The target is a phage tail assembly chaperone protein (TAC) from Bacillota, possibly a single domain of it. The site spans several helical segments and a loop.

Target sequence: MRYTEFKVGDNEYKLRLAANEMVNIEKKIGANILDIFMKEGQIPTMEELLMVLHGSLQKFQHNITLADTYDIYDEYVDDGGTFEDLIEVIIDVFEVSGFFKKEDLEEGKKKLEESQKKKSK

Starting antibody Fv: VH: QVQLVQSGAEVKKPGASVKVSCKAFGYTFTDDDIHWVRQAPGQGLEWVGWIDPESGKTKYAQKFQGRVTMTRDTSISTAYMELSRLRSDDTAVYYCARMPYGDYYGSFDVWGQGTMVTVSS VL: DIQMTQSPSSVSASVGDRVTIACRASQDLYGELNWYQQRPGKAPQLLIYAASNLQSGVPSRFSGSGSGTDFTLTINSLQPEDFATYYCQQFFQLPLTFGGGTKLEIK

Computed backbone of the complex, before any changes:
Amino acid sequence: MRYTEFKVGDNEYKLRLAANEMVNIEKKIGANILDIFMKEGQIPTMEELLMVLHGSLQKFQHNITLADTYDIYDEYVDDGGTFEDLIEVIIDVFEVSGFFKKEDLEEGKKKLEESQKKKSK
Amino acid sequence: QVQLVQSGAEVKKPGASVKVSCKAFGYTFTDDDIHWVRQAPGQGLEWVGWIDPESGKTKYAQKFQGRVTMTRDTSISTAYMELSRLRSDDTAVYYCARMPYGDYYGSFDVWGQGTMVTVSS
Amino acid sequence: DIQMTQSPSSVSASVGDRVTIACRASQDLYGELNWYQQRPGKAPQLLIYAASNLQSGVPSRFSGSGSGTDFTLTINSLQPEDFATYYCQQFFQLPLTFGGGTKLEIK
Repeated sequence: MRYTEFKVGDNEYKLRLAANEMVNIEKKIGANILDIFMKEGQIPTMEELLMVLHGSLQKFQHNITLADTYDIYDEYVDDGGTFEDLIEVIIDVFEVSGFFKKEDLEEGKKKLEESQKKKSK
Repeated sequence: QVQLVQSGAEVKKPGASVKVSCKAFGYTFTDDDIHWVRQAPGQGLEWVGWIDPESGKTKYAQKFQGRVTMTRDTSISTAYMELSRLRSDDTAVYYCARMPYGDYYGSFDVWGQGTMVTVSS
Repeated sequence: DIQMTQSPSSVSASVGDRVTIACRASQDLYGELNWYQQRPGKAPQLLIYAASNLQSGVPSRFSGSGSGTDFTLTINSLQPEDFATYYCQQFFQLPLTFGGGTKLEIK
């Protein structure tokens, strides 16, 4: 069974995004989720990022609410994680969930990292 | 067909306990969570808590904490809710309901038929 | 806890009518709201999940809409079997909470 490991505090979560969860998230947001995370010049909102994280928690965890997901993010940041780090986790989730080929995922990561370097200079 | 079948009606005195059973048919009992919801006569629906049948983990609404115990027997695909120190305002129909785990969205897609618990002196 | 307010508490309508039922939450639910139908003496049955998704086997005359704090259940062309009580339920946060119900009665 393919999944992305996601460690937060003392918890080790398994992330996988099912197709029906993706469809539901896209209905809620009114936009293509892959474009939001992968399109050059796009950065997801906190709400979009956490809705996807919430959907990614459903396959392997019991009764994780969206409110719980907000708490998980805060704990992730307390552990030293960042918003940008979580985007990279979600891109890995898209790959293990079958939305991308591995090669396309690595190229997207390179583009994101290069874009962030340019902005910080 | 997926079905939840509950034990029969109970009449209890104040201070007693009641244990309601909920037997699952037509699916793998440990795959999905069981929630308990009650409905006082002529009133709306009130969430009591849930159990994960695989691990036995539970969570209760604060109102019932200390008085409710949810258990299960996986060998007979049966969940139980025990409510102690009964009061007249515990008179209600008690439902068990399935919340699908993994690909589902916090909804109760299958309900038991309900168990009337009457608390009177 | 998230308060769920349904309106109206009851409505009288005729077969063939279009009816709307409102559900208001005390905070943003981010679309995490479900609708149930309960016929007299029966357990509730799921109609709509995640605001707008029709449960398998539910007739297309039922639809859900809304976002944020305000949600609507619509029944187009009422049938005799639709006279029941309808409940909204949020799943954004524990404890899970229900609206007070809307009773749909035959006129």

All structures and binding effects here are computed, not measured. Antibody residues are marked heavy or light, unmarked residues belong to the target, and numbering is sequential along each chain. Each variant is compared with its template, the best design so far.

What does light Y30L + L94Y do, when the original tyrosine rests on E47, M51 and L66 and the original leucine grazes T65? Predicted affinity rises sharply, and this becomes the template. Light L30 keeps E47 and L66, while light Y94 lies against N63 and T65 and hydrogen-bonds to the N63 backbone. A firmer hold on the loop may explain the gain, though neither mutation is tested alone.

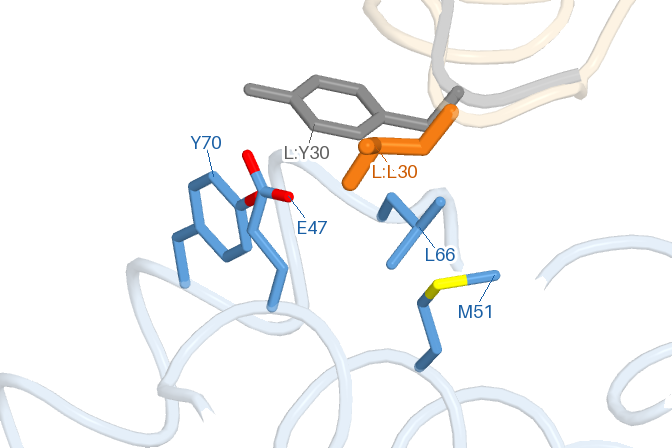
Light Y30L near E47, M51 and L66, with the old side chain gray, the new orange and target residues blue. Dashes in these pictures mark polar contacts in a single prediction; only those that persist from model to model count as bonds in the text.

How does heavy G102P + light F92Y fare, given that the glycine's backbone bonds to N20 and the phenylalanine touches L66 and Y70, with a backbone bond to A67? It comes out far behind in the prediction. Heavy P102 meets Q58 and K59 but lacks the N20 bond, and light Y92 loses Y70. Proline's constrained backbone, the added hydroxyl or both could be responsible.

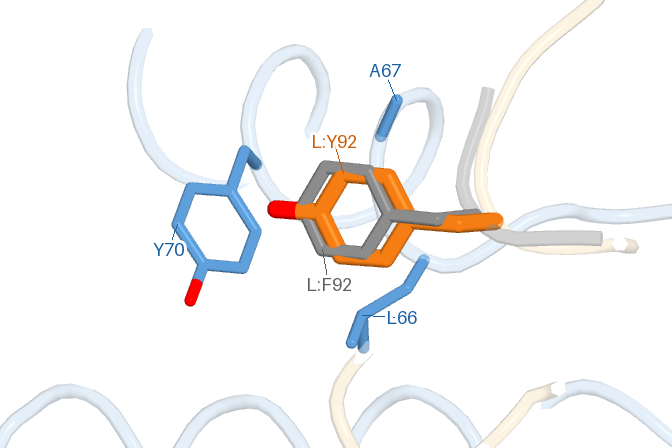
Light F92Y beside L66, A67 and Y70.

What if the same glycine and phenylalanine, with those same contacts, undergo heavy G102P + light F92R? Predicted binding is greatly reduced. The complex cannot be modelled reliably, so no contacts are available to explain it.

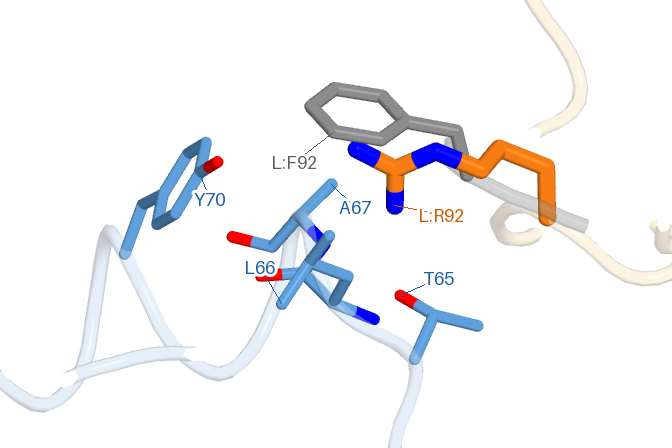
Light F92R with T65, L66, A67 and Y70.

Heavy Y101 touches K59 and H62, while heavy Y105 touches E21 and H54 and hydrogen-bonds to N24 and K28. What follows from heavy Y101F + Y105G? Predicted binding is essentially unchanged, and the template stays. Heavy F101 lies along K59 through H62, and heavy G105 makes no lasting contact. Broader packing by one ring may offset removal of the other.

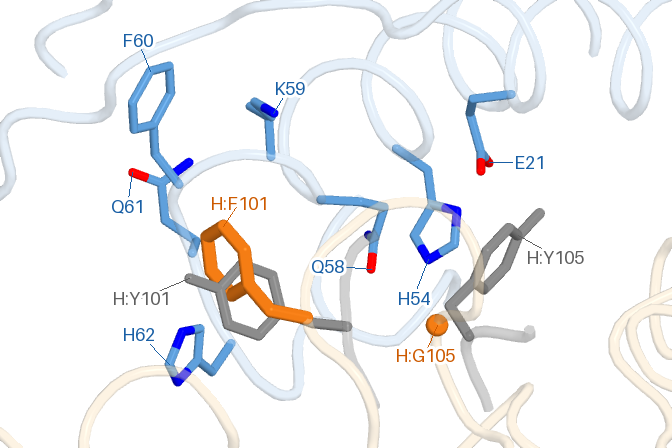
Heavy Y101F + Y105G with E21, H54 and Q58 through H62.

What happens with heavy G102T + light Q93I, where the glycine bonds to N20 and the glutamine rests on A67? Predicted affinity falls steeply. Light I93 still touches A67, but heavy T102 has no stable contact. The heavy-chain loop may need glycine's flexibility, although the two effects are not separated.

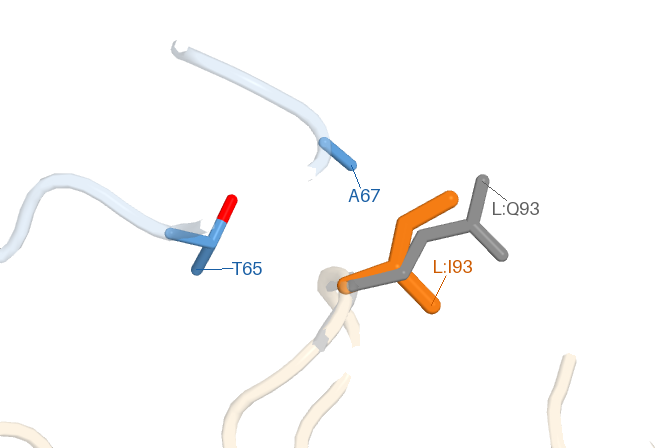
Light Q93I next to T65 and A67.

Light F91 lies against N63, I64 and T65, so what does light F91P do? It is predicted to weaken binding. Proline only brushes T65, and neighboring light F92 loses Y70, suggesting that the original ring both fills space and helps position its loop.

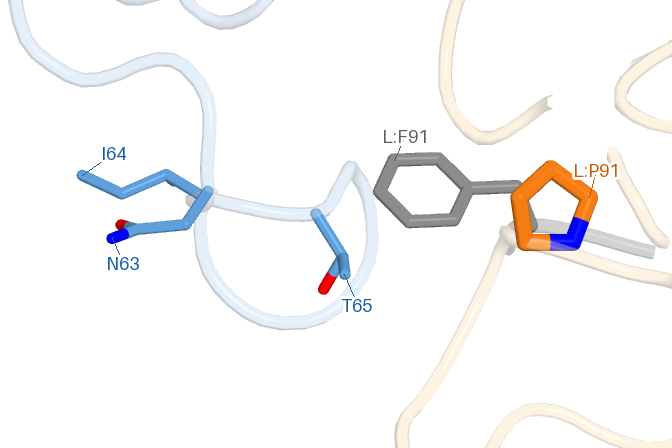
Light F91P facing N63, I64 and T65.

How does heavy D32Y + light A50S compare, when the aspartate has no lasting contact and the alanine just reaches N24 and K28? The pair is predicted to improve binding and is carried forward. Light S50 hydrogen-bonds to both N24 and K28, while heavy Y32 still has no steady partner. A small hydroxyl plausibly suits this polar patch, but an indirect contribution from the tyrosine remains possible.

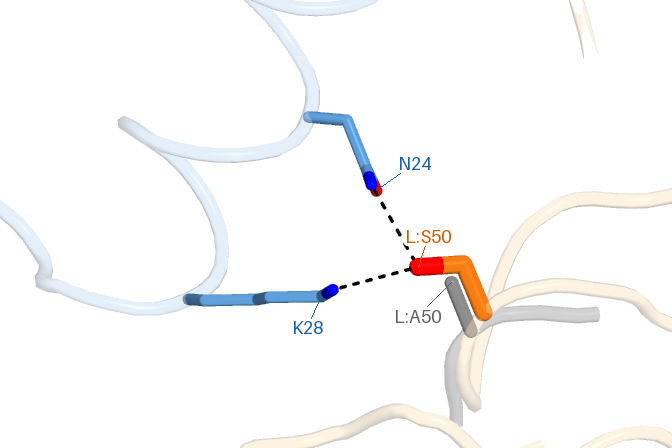
Light A50S with N24 and K28.

Heavy D33 hydrogen-bonds to H62 and N63, and heavy G102 now pairs its backbone with that of Q58. What comes of heavy D33L + G102T? Predicted binding is reduced. Leucine touches both partners without bonding, threonine trades the Q58 bond for contact with K59, and heavy H35 loses its bond to N63. Packing seems a poor substitute for these hydrogen bonds.

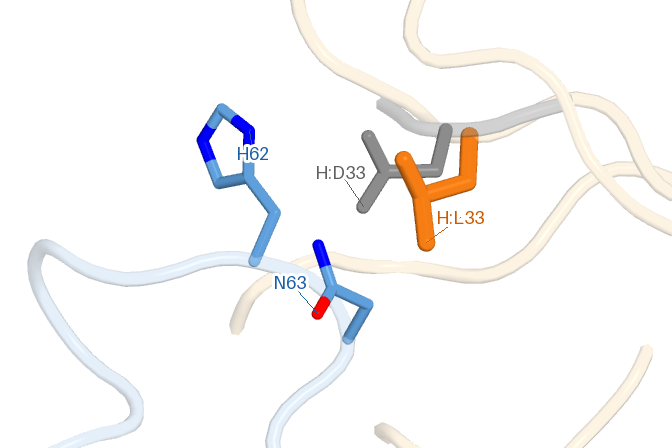
Heavy D33L beside H62 and N63.

What about light S50A + F91Y, which replaces the serine bonded to N24 and K28 and the ring against N63, I64 and T65? This variant comes out behind in the prediction. Alanine loses both bonds, and tyrosine only skims K28 and T65. Either loss could account for the result.

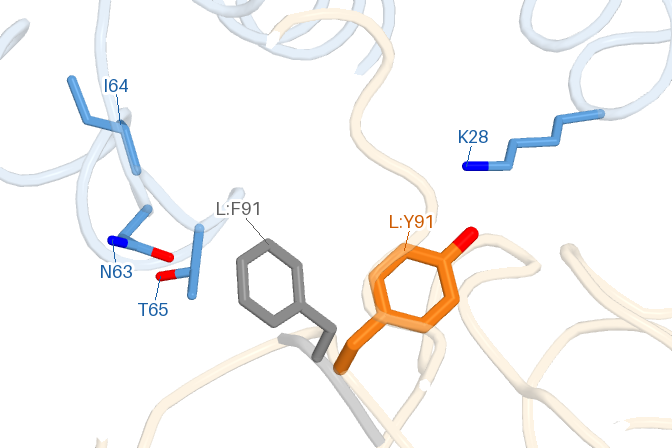
Light F91Y with K28, N63, I64 and T65.

Heavy M99 makes only glancing contact with N63. What is the effect of heavy M99R? Predicted affinity rises, and the mutation joins the template. Arginine hydrogen-bonds to N63, as heavy D33 and heavy H35 already do. This single change suggests that a long hydrogen-bond donor suits the asparagine better than nonpolar methionine.

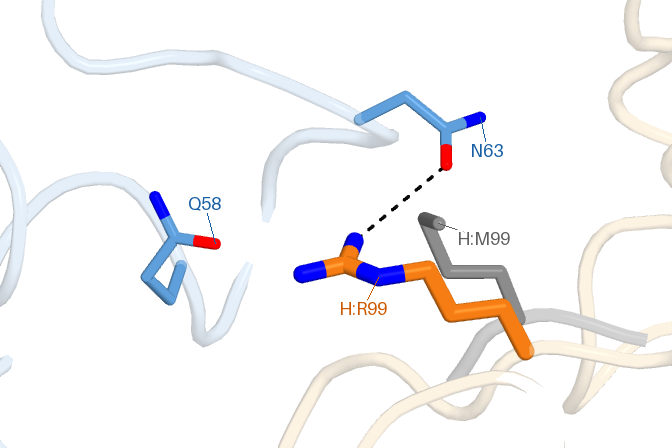
Heavy M99R near Q58 and N63.

Light L30 touches E47 and L66 and bonds to K28 through its backbone, while light F91 rests on T65. Where does light L30Y + F91Y lead? It is predicted to impair binding severely. Light Y30 keeps the packing but loses the bond, light Y91 makes only faint contacts, and N63 loses its bonds to heavy D33 and heavy H35. Disruption around N63 may explain the size of the drop.

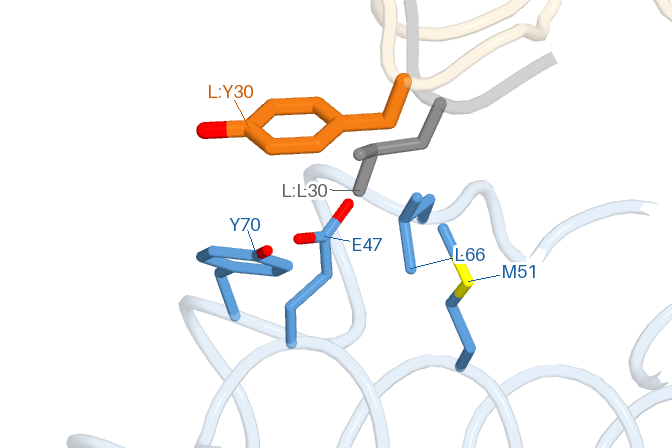
Light L30Y among E47, M51, L66 and Y70.

What does light E32Q + S52D do, when the glutamate forms a salt bridge with K28 and touches L66, and the serine grazes K27? Predicted affinity falls. Light Q32 keeps L66 but gives up the bridge, while light D52 forms one with K27. The two lysines do not appear to be interchangeable partners.

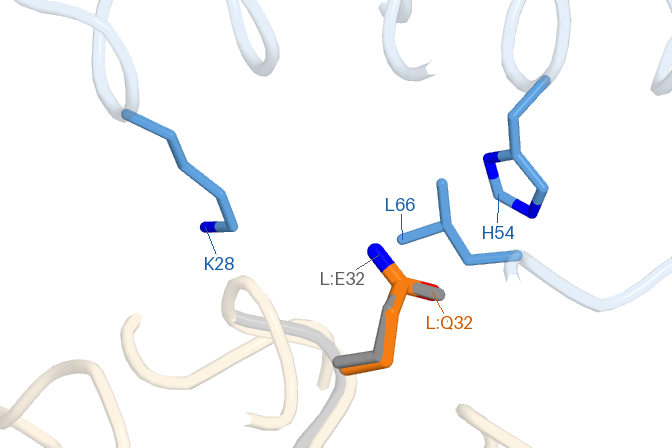
Light E32Q with K28, H54 and L66.

How does light L29A + S52Y turn out, given that the leucine only brushes L66 and the serine only brushes K27? The pair is predicted to weaken binding. Light A29 has no stable contact, light Y52 leans on K28, and heavy G102 loses its Q58 bond. The contacts offer no clear explanation, though the leucine may support its own loop.

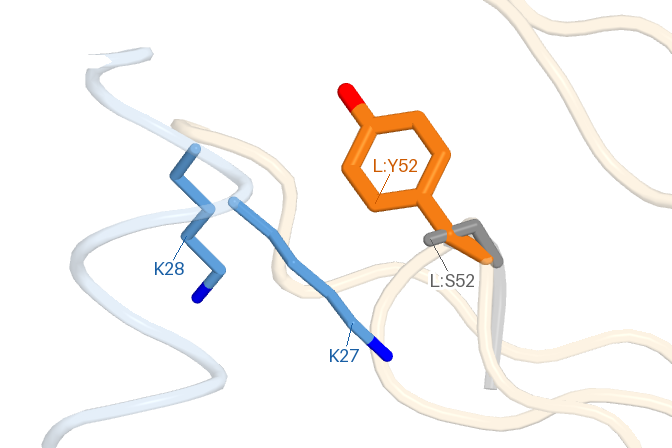
Light S52Y beside K27 and K28.

Light E32 pairs with K28, while light F92 covers L66, A67 and Y70 and makes backbone bonds to T65 and A67. What results from light E32D + F92V? Predicted binding is reduced. Aspartate scarcely reaches K28, and valine bonds to the L66 and A67 backbones but packs against L66 alone. Both replacements may simply be too short.

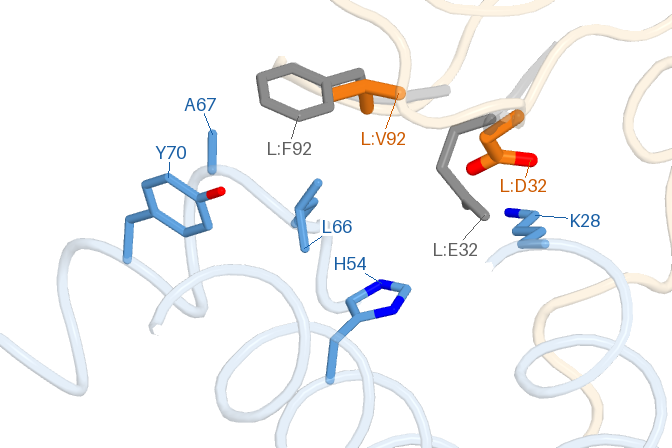
Light E32D + F92V with K28, L66, A67 and Y70.

What if light F92R alone replaces that ring over L66, A67 and Y70? Predicted affinity falls a long way. Arginine retains L66 and the A67 backbone bond, but loses the T65 bond and the packing against A67 and Y70. This largely nonpolar patch probably prefers a plain ring to a flexible, charged chain.

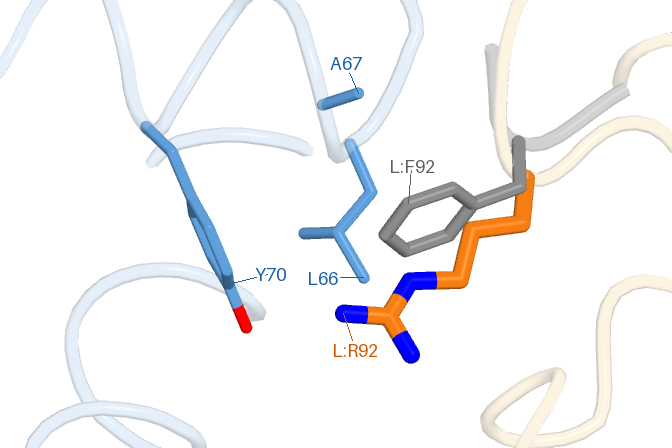
Light F92R facing L66, A67 and Y70.

Heavy H35 hydrogen-bonds to N63, so how does heavy H35K fare? It comes out far behind in the prediction. Lysine still bonds to N63, but heavy R99 no longer does, and H62 loses its bond to heavy D33 and its contact with heavy Y101. A positive charge near the arginine may unsettle the network.

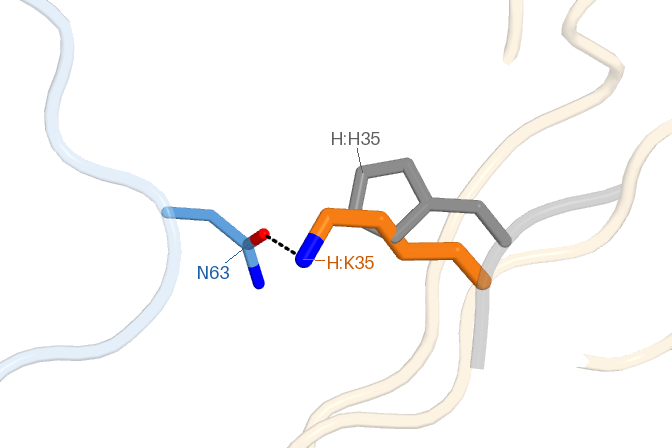
Heavy H35K next to N63.

The best design overall carries heavy D32Y + M99R and light Y30L + A50S + L94Y. Its predicted binding is greatly improved over the start, and its interface is modelled with confidence.

Final sequence: VH: QVQLVQSGAEVKKPGASVKVSCKAFGYTFTDYDIHWVRQAPGQGLEWVGWIDPESGKTKYAQKFQGRVTMTRDTSISTAYMELSRLRSDDTAVYYCARRPYGDYYGSFDVWGQGTMVTVSS VL: DIQMTQSPSSVSASVGDRVTIACRASQDLLGELNWYQQRPGKAPQLLIYSASNLQSGVPSRFSGSGSGTDFTLTINSLQPEDFATYYCQQFFQYPLTFGGGTKLEIK

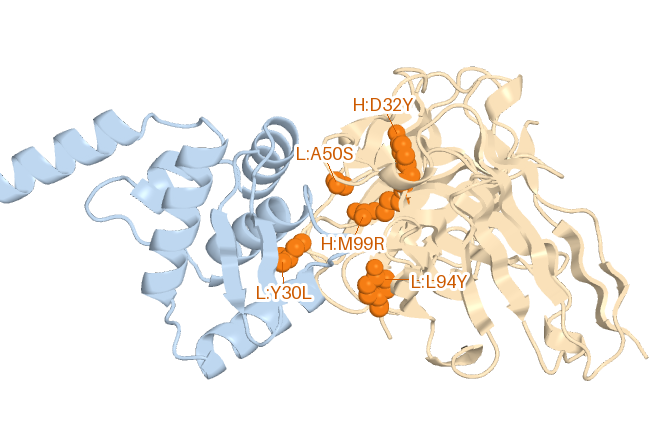
The final complex, with the target pale blue, the antibody pale orange and mutated side chains as orange spheres.

The predictions favor a polar network around H62 and N63, built from heavy D33, heavy H35, heavy R99 and light Y94, with flexible heavy G102 beside Q58 and K59. Along T65, L66, A67 and Y70, they favor nonpolar packing by light L30, light F91 and light F92. Near N24 and K28, they favor an acid with the reach of light E32 and perhaps a small polar residue such as light S50, although the serine's bonds do not persist in the final model.

The clearest things to avoid, each predicted to weaken binding on its own, are lysine at heavy 35, proline at light 91 and arginine at light 92. Replacing heavy G102 or light E32, or putting tyrosine at light 91, also looks unfavorable, though that evidence comes only from paired mutations.